# Designing a minibinder against prophage Lp1 protein 31

The target is prophage Lp1 protein 31, from Lactobacillaceae.

Target sequence: MTKYIKTGTTEFEQFDGSDEMIGKYDIDPEQIGEGMPMYQLETLKGTIQIFIGDWIATGVEGEHWPVKDEIFQKTYKKLPVIPYSVAKYIEEVKRGETDLDQGEINIYGAIYGALDWDQASCKESDWIQAHSDEFARAWLDGYEVAEVEE

Starting binder sequence: SSFSMSSERMKRVLEVSLRVYEIENDVDEMARFLKVWIRRRGISPEEIRERMLEVAVEEDNEEWYEVAEEVYVRLLQ

Backbone model:
Amino acid sequence: MTKYIKTGTTEFEQFDGSDEMIGKYDIDPEQIGEGMPMYQLETLKGTIQIFIGDWIATGVEGEHWPVKDEIFQKTYKKLPVIPYSVAKYIEEVKRGETDLDQGEINIYGAIYGALDWDQASCKESDWIQAHSDEFARAWLDGYEVAEVEE
Amino acid sequence: SSFSMSSERMKRVLEVSLRVYEIENDVDEMARFLKVWIRRRGISPEEIRERMLEVAVEEDNEEWYEVAEEVYVRLLQ
């Protein structure tokens, strides 16, 4: 059996029962009165009950589904937050806009380019050396860019 | 023993590569790239092996000993 890894990213927000989130995800807060609300989330497989503390996943086509917190913690990782300059370097390497040859466009080539081939400045090189795990995950999985006022 | 500026740079590249390998886990891709580095910088496979082992000792990471050997075998191919 061949294993595959999913491409792309999934957006998550933890459901807090607020009116804002109910409105945002078009959640039906069924049952008013003496019991706890029975929140209903529309999914591609039909309407599913969601509880406060569950995560709402949003797929690439805007579809939603609930994920229990325990499963979320075992299954998903937050994308690394990286400096803009490092993000720019990653994209330049991936687009072939550096002096790296096509056979060098991979994560090890990017490391070499930054640390030994002057394809990045000392700032990016220093960051990559200090944050190698985050660099690897940013390259492989994607990233968020740190705010400008870092 | 005296190390040149490029020996210290070599160990930095190799350490970062090893830490990334723990996530990426593709020794063939690492070795394929290191062959390019060998060609561009005139580094020997033996020097890469030696430097990787030094990094493994300095970082107290015994799992990297086997990685260094697996990489070395591929570099000789």

Every structure and outcome here comes from computation, and no affinity has been measured.

1. Is S17K+E29R predicted to weaken or strengthen binding to the target? It weakens it greatly, so the starting design remains the current lead. Binder S17, in helix 1, rests against target Y108, while binder E29, in helix 2, touches Y108 and N106. The candidate has no reliable bound structure. Long, positive side chains may crowd this aromatic ring, though either swap could be responsible.

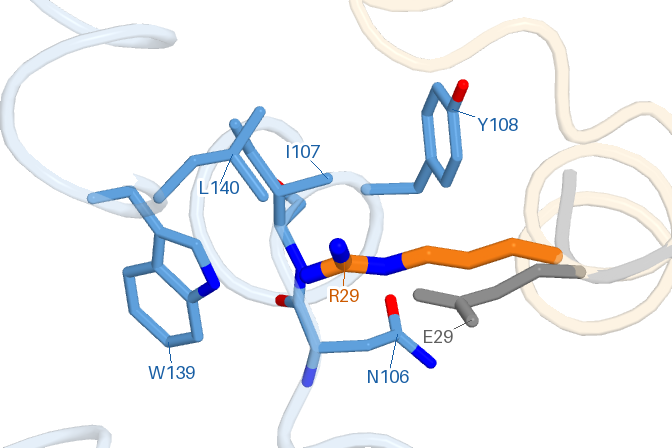
E29R, overlaid on the earlier design's pose near target N106, Y108 and L140, with the old side chain gray, the new one orange and target residues blue. In every panel, a dashed line is a polar contact in that particular model; the text follows the consensus of the predictions, so the two can differ.

2. Is R32N+W37M expected to be affinity-enhancing, affinity-reducing or neutral? Affinity-enhancing, and both swaps carry forward. In binder helix 2, N32 gives up arginine's hydrogen bond to the target G103 backbone. M37 keeps tryptophan's contact with target Y112 but loses D116. Meanwhile, binder Y21 gains target Y108, and binder R41 hydrogen-bonds to Y112 and reaches W117. A slimmer, flexible methionine may let its neighbors settle closer.

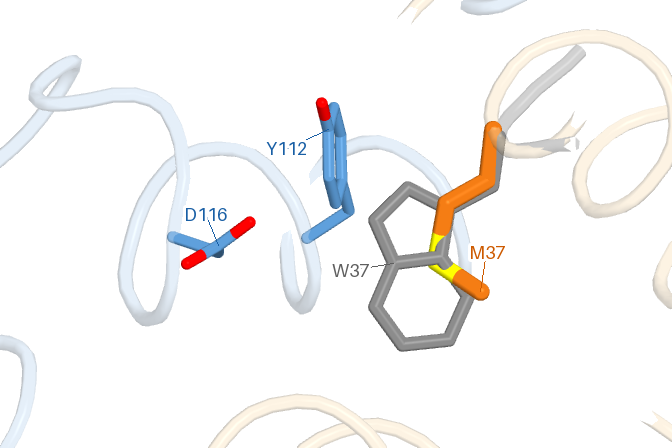
W37M beside target Y112 and D116.

3. Up, down or flat: where does R12S+M30E send predicted binding? Far down. In the current lead, binder R12 lies against target L115 and hydrogen-bonds to Q129, and binder M30 sits on Y108. No dependable complex emerges for the candidate. Serine is probably too short to replace arginine's reach, and glutamate puts a charge where a nonpolar chain met the ring.

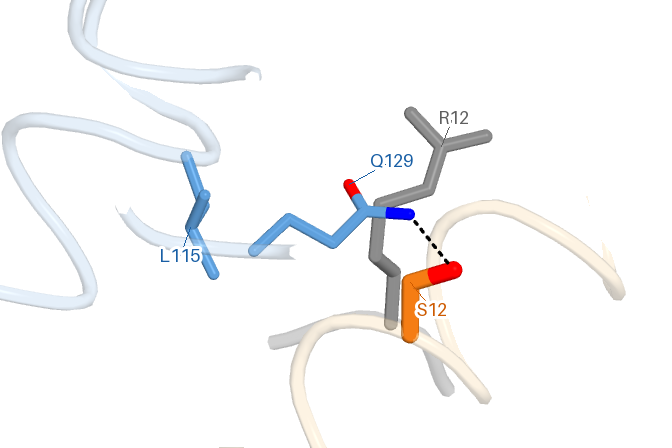
R12S with target L115 and Q129.

4. How would M5V+M30L change the modelled interaction? It would weaken it. Binder M5, early in helix 1, touches target D116, but the shorter valine makes no lasting contact. Binder L30 still meets target Y108. Elsewhere, binder Y21 loses Y108, and binder I23 loses A136 and R137. Helix 1 seems less well seated, although the cause cannot be assigned to one swap.

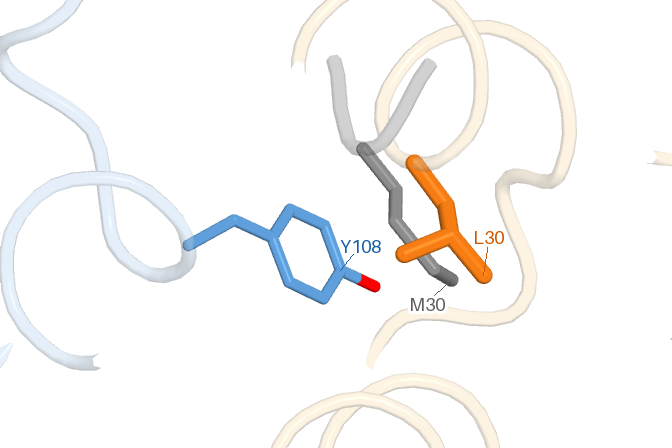
M30L next to target Y108.

5. Does E24Y+E29Q weaken or strengthen computed binding? It weakens it sharply. Binder E24, in helix 1, hydrogen-bonds to target Y108 and touches L140, whereas tyrosine lies against I107 and L140. Binder Q29 retains glutamate's partners, but binder Y21 loses Y108 and R41 loses W117. A bulky ring at position 24 may disturb the fit.

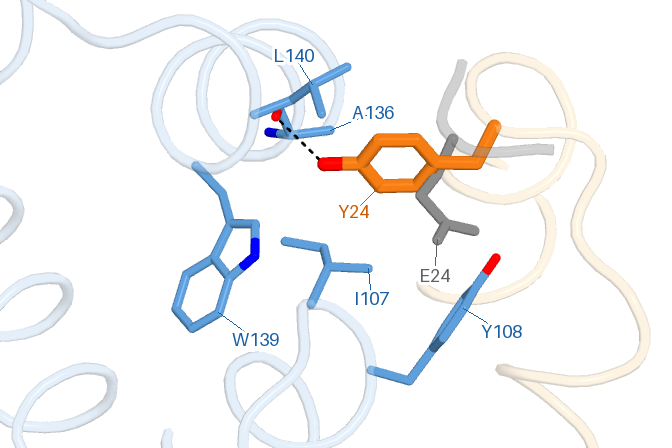
E24Y among target I107, Y108 and L140.

6. Does Y21F+R51I classify as affinity-enhancing, affinity-reducing or neutral in the predictions? Affinity-enhancing, so both swaps join the current lead. Binder F21 stays on target Y108, and position 51, in helix 3, has no persistent target contact with either side chain. Binder V13 gains target Y112 and binder E29 gains a backbone hydrogen bond to N106, though M5 and R41 lose some contacts. Dropping the hydroxyl may suit ring-to-ring packing, but I51 could also help indirectly.

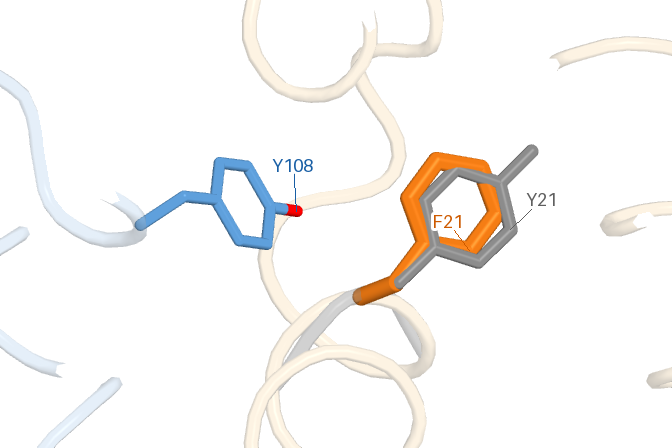
Y21F against target Y108.

7. Does expected binding go up, down or stay flat with D26G+M30L? Down, by a wide margin. Binder position 26, in the loop between helices 1 and 2, only grazes target Y108 before and after, and L30 keeps that partner. Some contacts appear elsewhere, but binder E24 and E29 lose their hydrogen bonds to target Y108 and N106. Glycine may loosen the turn that positions both helices.

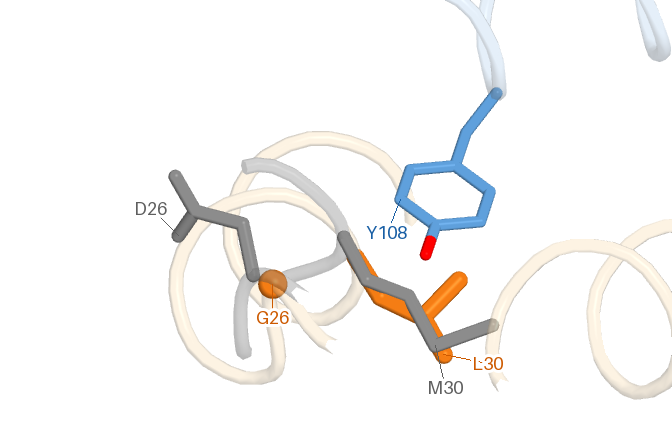
M30L and D26G near target Y108.

8. What would V20R+F21I do to the predicted interaction? It would weaken it severely. Binder V20, in helix 1, nestles among target I107, Y108, I111, S132 and A136, with binder F21 alongside on Y108. The candidate cannot be placed with confidence. This largely nonpolar pocket probably has no room for a charged arginine, and losing the neighboring ring may add to the cost.

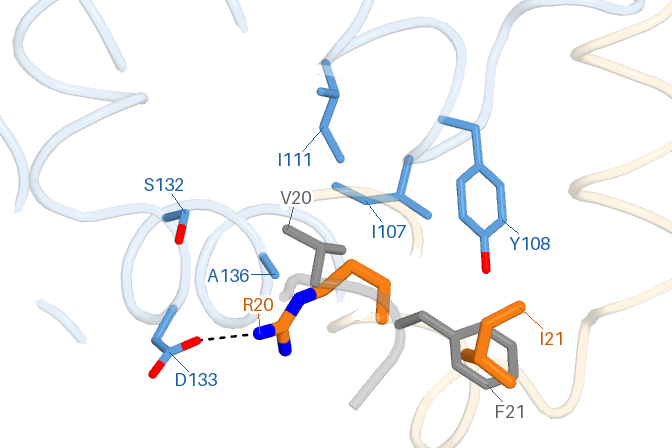
V20R and F21I with target I107, Y108, I111, S132 and A136.

9. Does modelled binding weaken or strengthen with E24L+D26E? It weakens. Binder L24 trades glutamate's contact and hydrogen bond with target Y108 for I107, while keeping L140. Binder E26 only brushes Y108, as aspartate did. Leucine matches these nonpolar neighbors chemically, so its branched shape, or the longer loop residue, may be the difficulty.

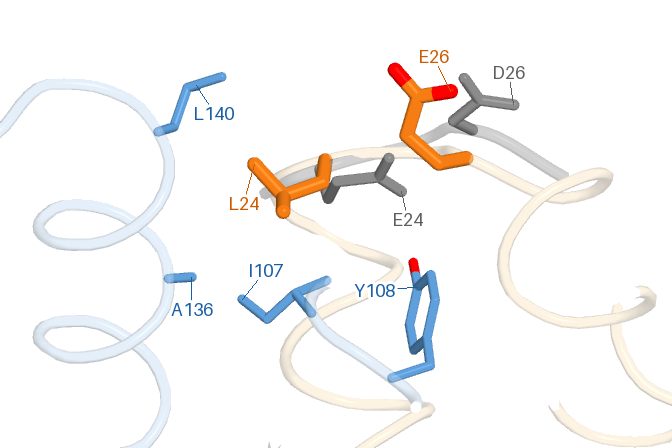
E24L and D26E near target I107, Y108 and L140.

10. Is F21Y+R41Y predicted to be affinity-enhancing, affinity-reducing or neutral? Roughly neutral, and the current lead stays. Binder Y21 still meets target Y108. In binder helix 2, Y41 exchanges arginine's salt bridge with target D116 for packing and a hydrogen bond with Y112, which binder M5 and R40 also newly engage. These gains may offset the lost charge pair.

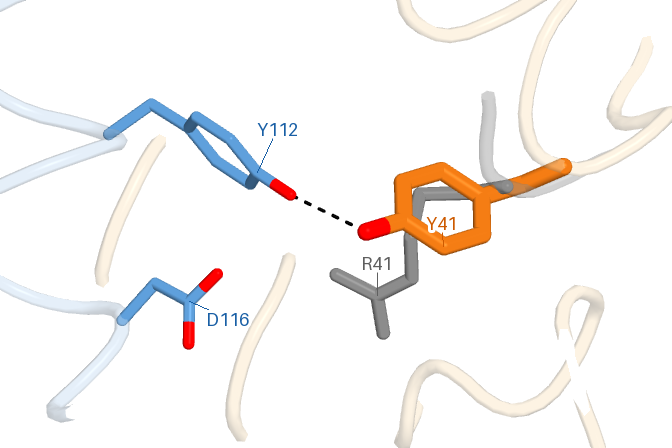
R41Y with target Y112 and D116.

11. Up, down or flat: how does computed binding respond to S4P+F21Q+M30L+N61D? Steeply down. Binder loop positions 4 and 61 have no regular target contact before or after, and L30 remains on target Y108. Binder Q21, however, scarcely reaches Y108, and binder E29 loses its backbone hydrogen bond to N106. A polar amide probably covers the tyrosine less well than a ring does, though the other swaps may contribute.

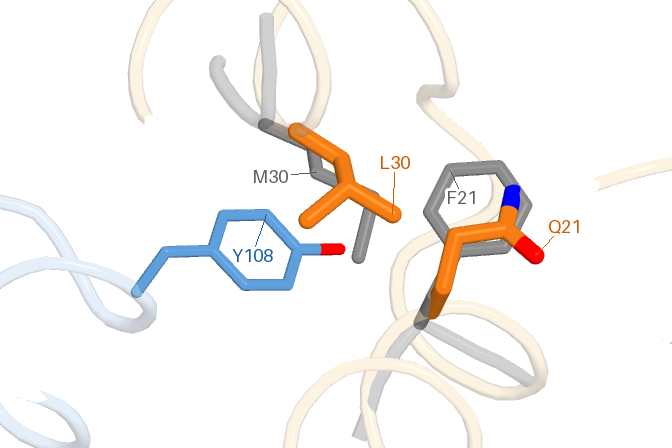
M30L and F21Q beside target Y108.

12. How is R12I+E24R+M30V+R40D expected to change the interaction? It would weaken it drastically. In the current lead, binder R12 just grazes target L115 and Q129, binder E24 and M30 engage Y108, and binder R40, in helix 2, lies on W117. The candidate yields no trustworthy complex. Aspartate at 40 may be repelled by nearby target D101 and E104, but any of the swaps could matter.

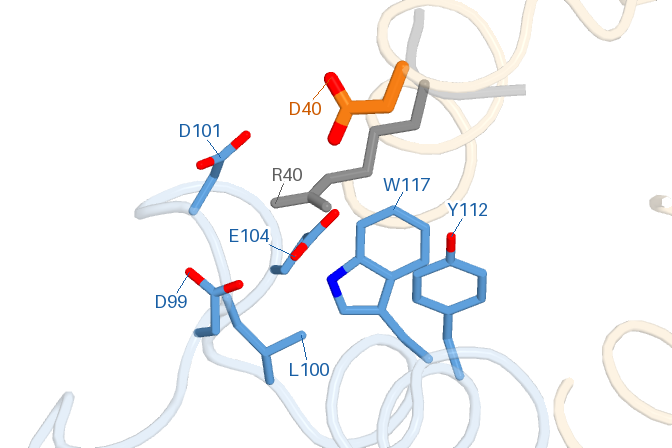
R40D, overlaid on the earlier design's pose, near target D101, E104, Y112 and W117.

13. Does V13A+E24R weaken or strengthen predicted binding? It weakens it substantially. Binder A13 still touches target Y112 and L115, with less nonpolar surface than valine. Binder R24 keeps L140 but leaves Y108. Despite gains elsewhere, binder V16, V20 and F21 lose target Q129, S132 and Y108 respectively. A smaller residue at one point and a longer one at another may tilt helix 1.

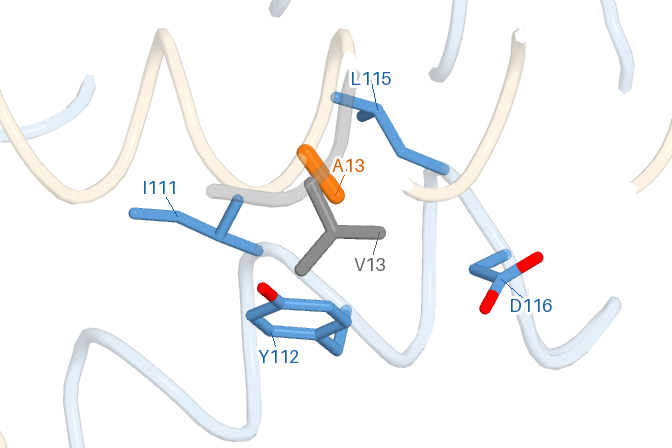
V13A among target I111, Y112, L115 and D116.

14. In the model, is I23L+E29A+F33Y+R40G affinity-enhancing, affinity-reducing or neutral? Affinity-reducing. Binder L23 keeps target D133 and A136 but misses R137, while binder A29 and Y33 preserve their positions' partners. Binder G40 has no side chain to reach target W117, and binder F21 loses Y108. Thinner packing is a plausible cause, and glycine may also destabilize helix 2.

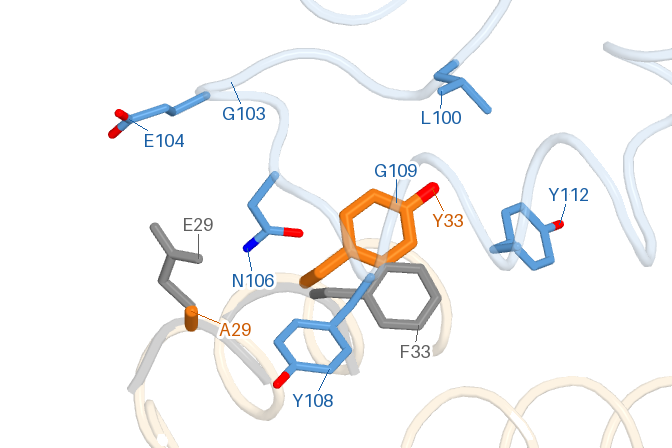
F33Y and E29A with target N106, Y108, G109 and Y112.

15. Is predicted binding up, down or flat for E24A+M30L+F33V+S44T? Up, and all four swaps carry forward. Binder A24 gives up the hydrogen bond to target Y108 and only skims I107, Y108 and L140. Binder L30 stays on Y108, and V33, in helix 2, keeps phenylalanine's partners Y108, G109 and Y112 while adding E104. Loop residue T44 makes no sustained contact. Binder V20 loses Y108, and E29 loses its backbone hydrogen bond. Smaller side chains at 24 and 33 may ease the fit, and the earlier losses with M30L evidently depended on the accompanying residues.

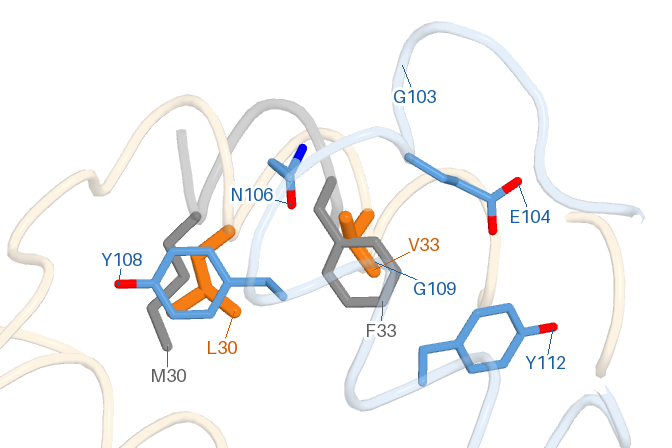
F33V and M30L with target E104, Y108, G109 and Y112.

16. How would R19K+A24P alter the computed interaction? It would weaken it considerably. Binder R19 lightly touches target Q129 and S132, and lysine brushes only S132. Binder P24 rests on Y108, but binder R9 loses its salt bridge to target D116 and V33 loses E104. Proline cannot donate a backbone hydrogen bond, so it may distort the end of helix 1.

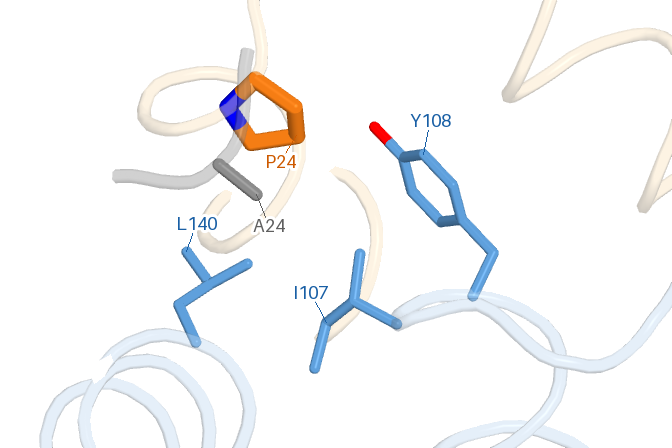
A24P near target I107, Y108 and L140.

17. Should R12K+V16E+A24K+V36D weaken or strengthen binding, by prediction? It weakens it greatly. Binder K12 remains peripheral, while K24 presses on target I107 and L140 and forms a backbone hydrogen bond with Y108. Binder E16 hydrogen-bonds to target S132 but loses valine's contact with I111. Binder D36 still touches E104, now bringing a negative charge close to both it and D101. Repulsion and lost nonpolar packing probably outweigh the new bonds.

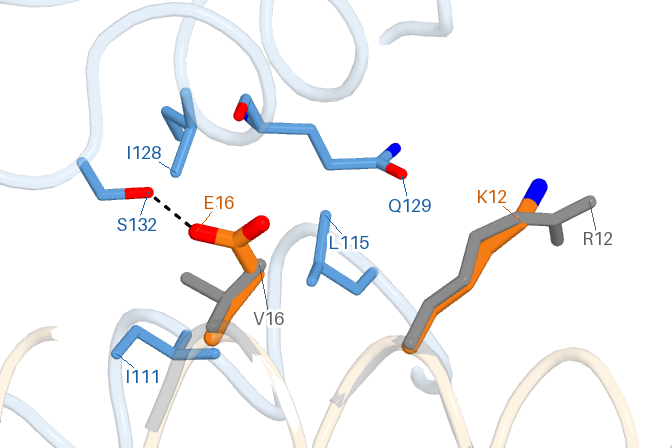
V16E and R12K with target I111, L115, Q129 and S132.

18. Is I23D+L30I computed to be affinity-enhancing, affinity-reducing or neutral? Strongly affinity-reducing. Binder I23 lies across target D133, A136 and R137, and binder L30 meets Y108. No convincing bound arrangement is found for the candidate. Aspartate removes nonpolar surface and may repel D133, while isoleucine's branch near the backbone may fit poorly at position 30.

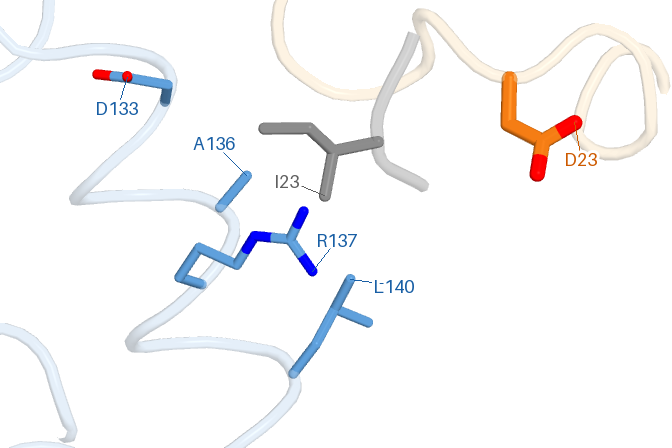
I23D, overlaid on the earlier design's pose, with target D133, A136, R137 and L140.

The best design overall is candidate 15, which carries Y21F+E24A+M30L+R32N+F33V+W37M+S44T+R51I. It is predicted to bind far better than the starting design, with a confidently modelled interface.

Final binder sequence: SSFSMSSERMKRVLEVSLRVFEIANDVDELANVLKVMIRRRGITPEEIREIMLEVAVEEDNEEWYEVAEEVYVRLLQ

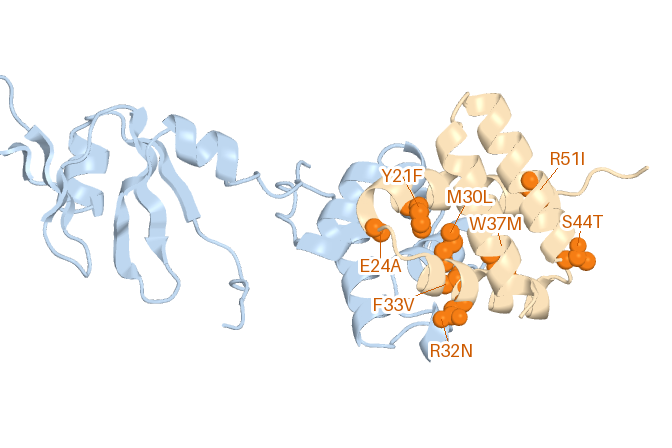
The whole final complex, with the target pale blue, the binder pale orange and side chains that differ from the start as orange spheres.

The predictions favor a binder that covers the target's nonpolar surface with two helices. In helix 1, they favor valines at 13, 16 and 20 against target I107, I111, Y112, L115 and A136, and isoleucine at 23 across D133, A136 and R137. Around target Y108, they favor a small residue at binder position 17, an aromatic ring at 21, and leucine or methionine at 30. Alanine at 24 and valine at 33 do well together with leucine at 30.

In helix 2, methionine at 37 suits target Y112. Arginines at binder positions 9, 40 and 41 pair with target D116 and E104 and, for the latter two, cover W117, although tyrosine appears tolerable at 41.

The predictions disfavor charges at binder positions 16, 20, 23 and 30, acids at 36 or 40 near target D101 and E104, bulky residues or proline at 24, and glycine at 26 or 40. Because every candidate combines swaps, these preferences are inferences, but overall a close fit appears to matter more than keeping every hydrogen bond.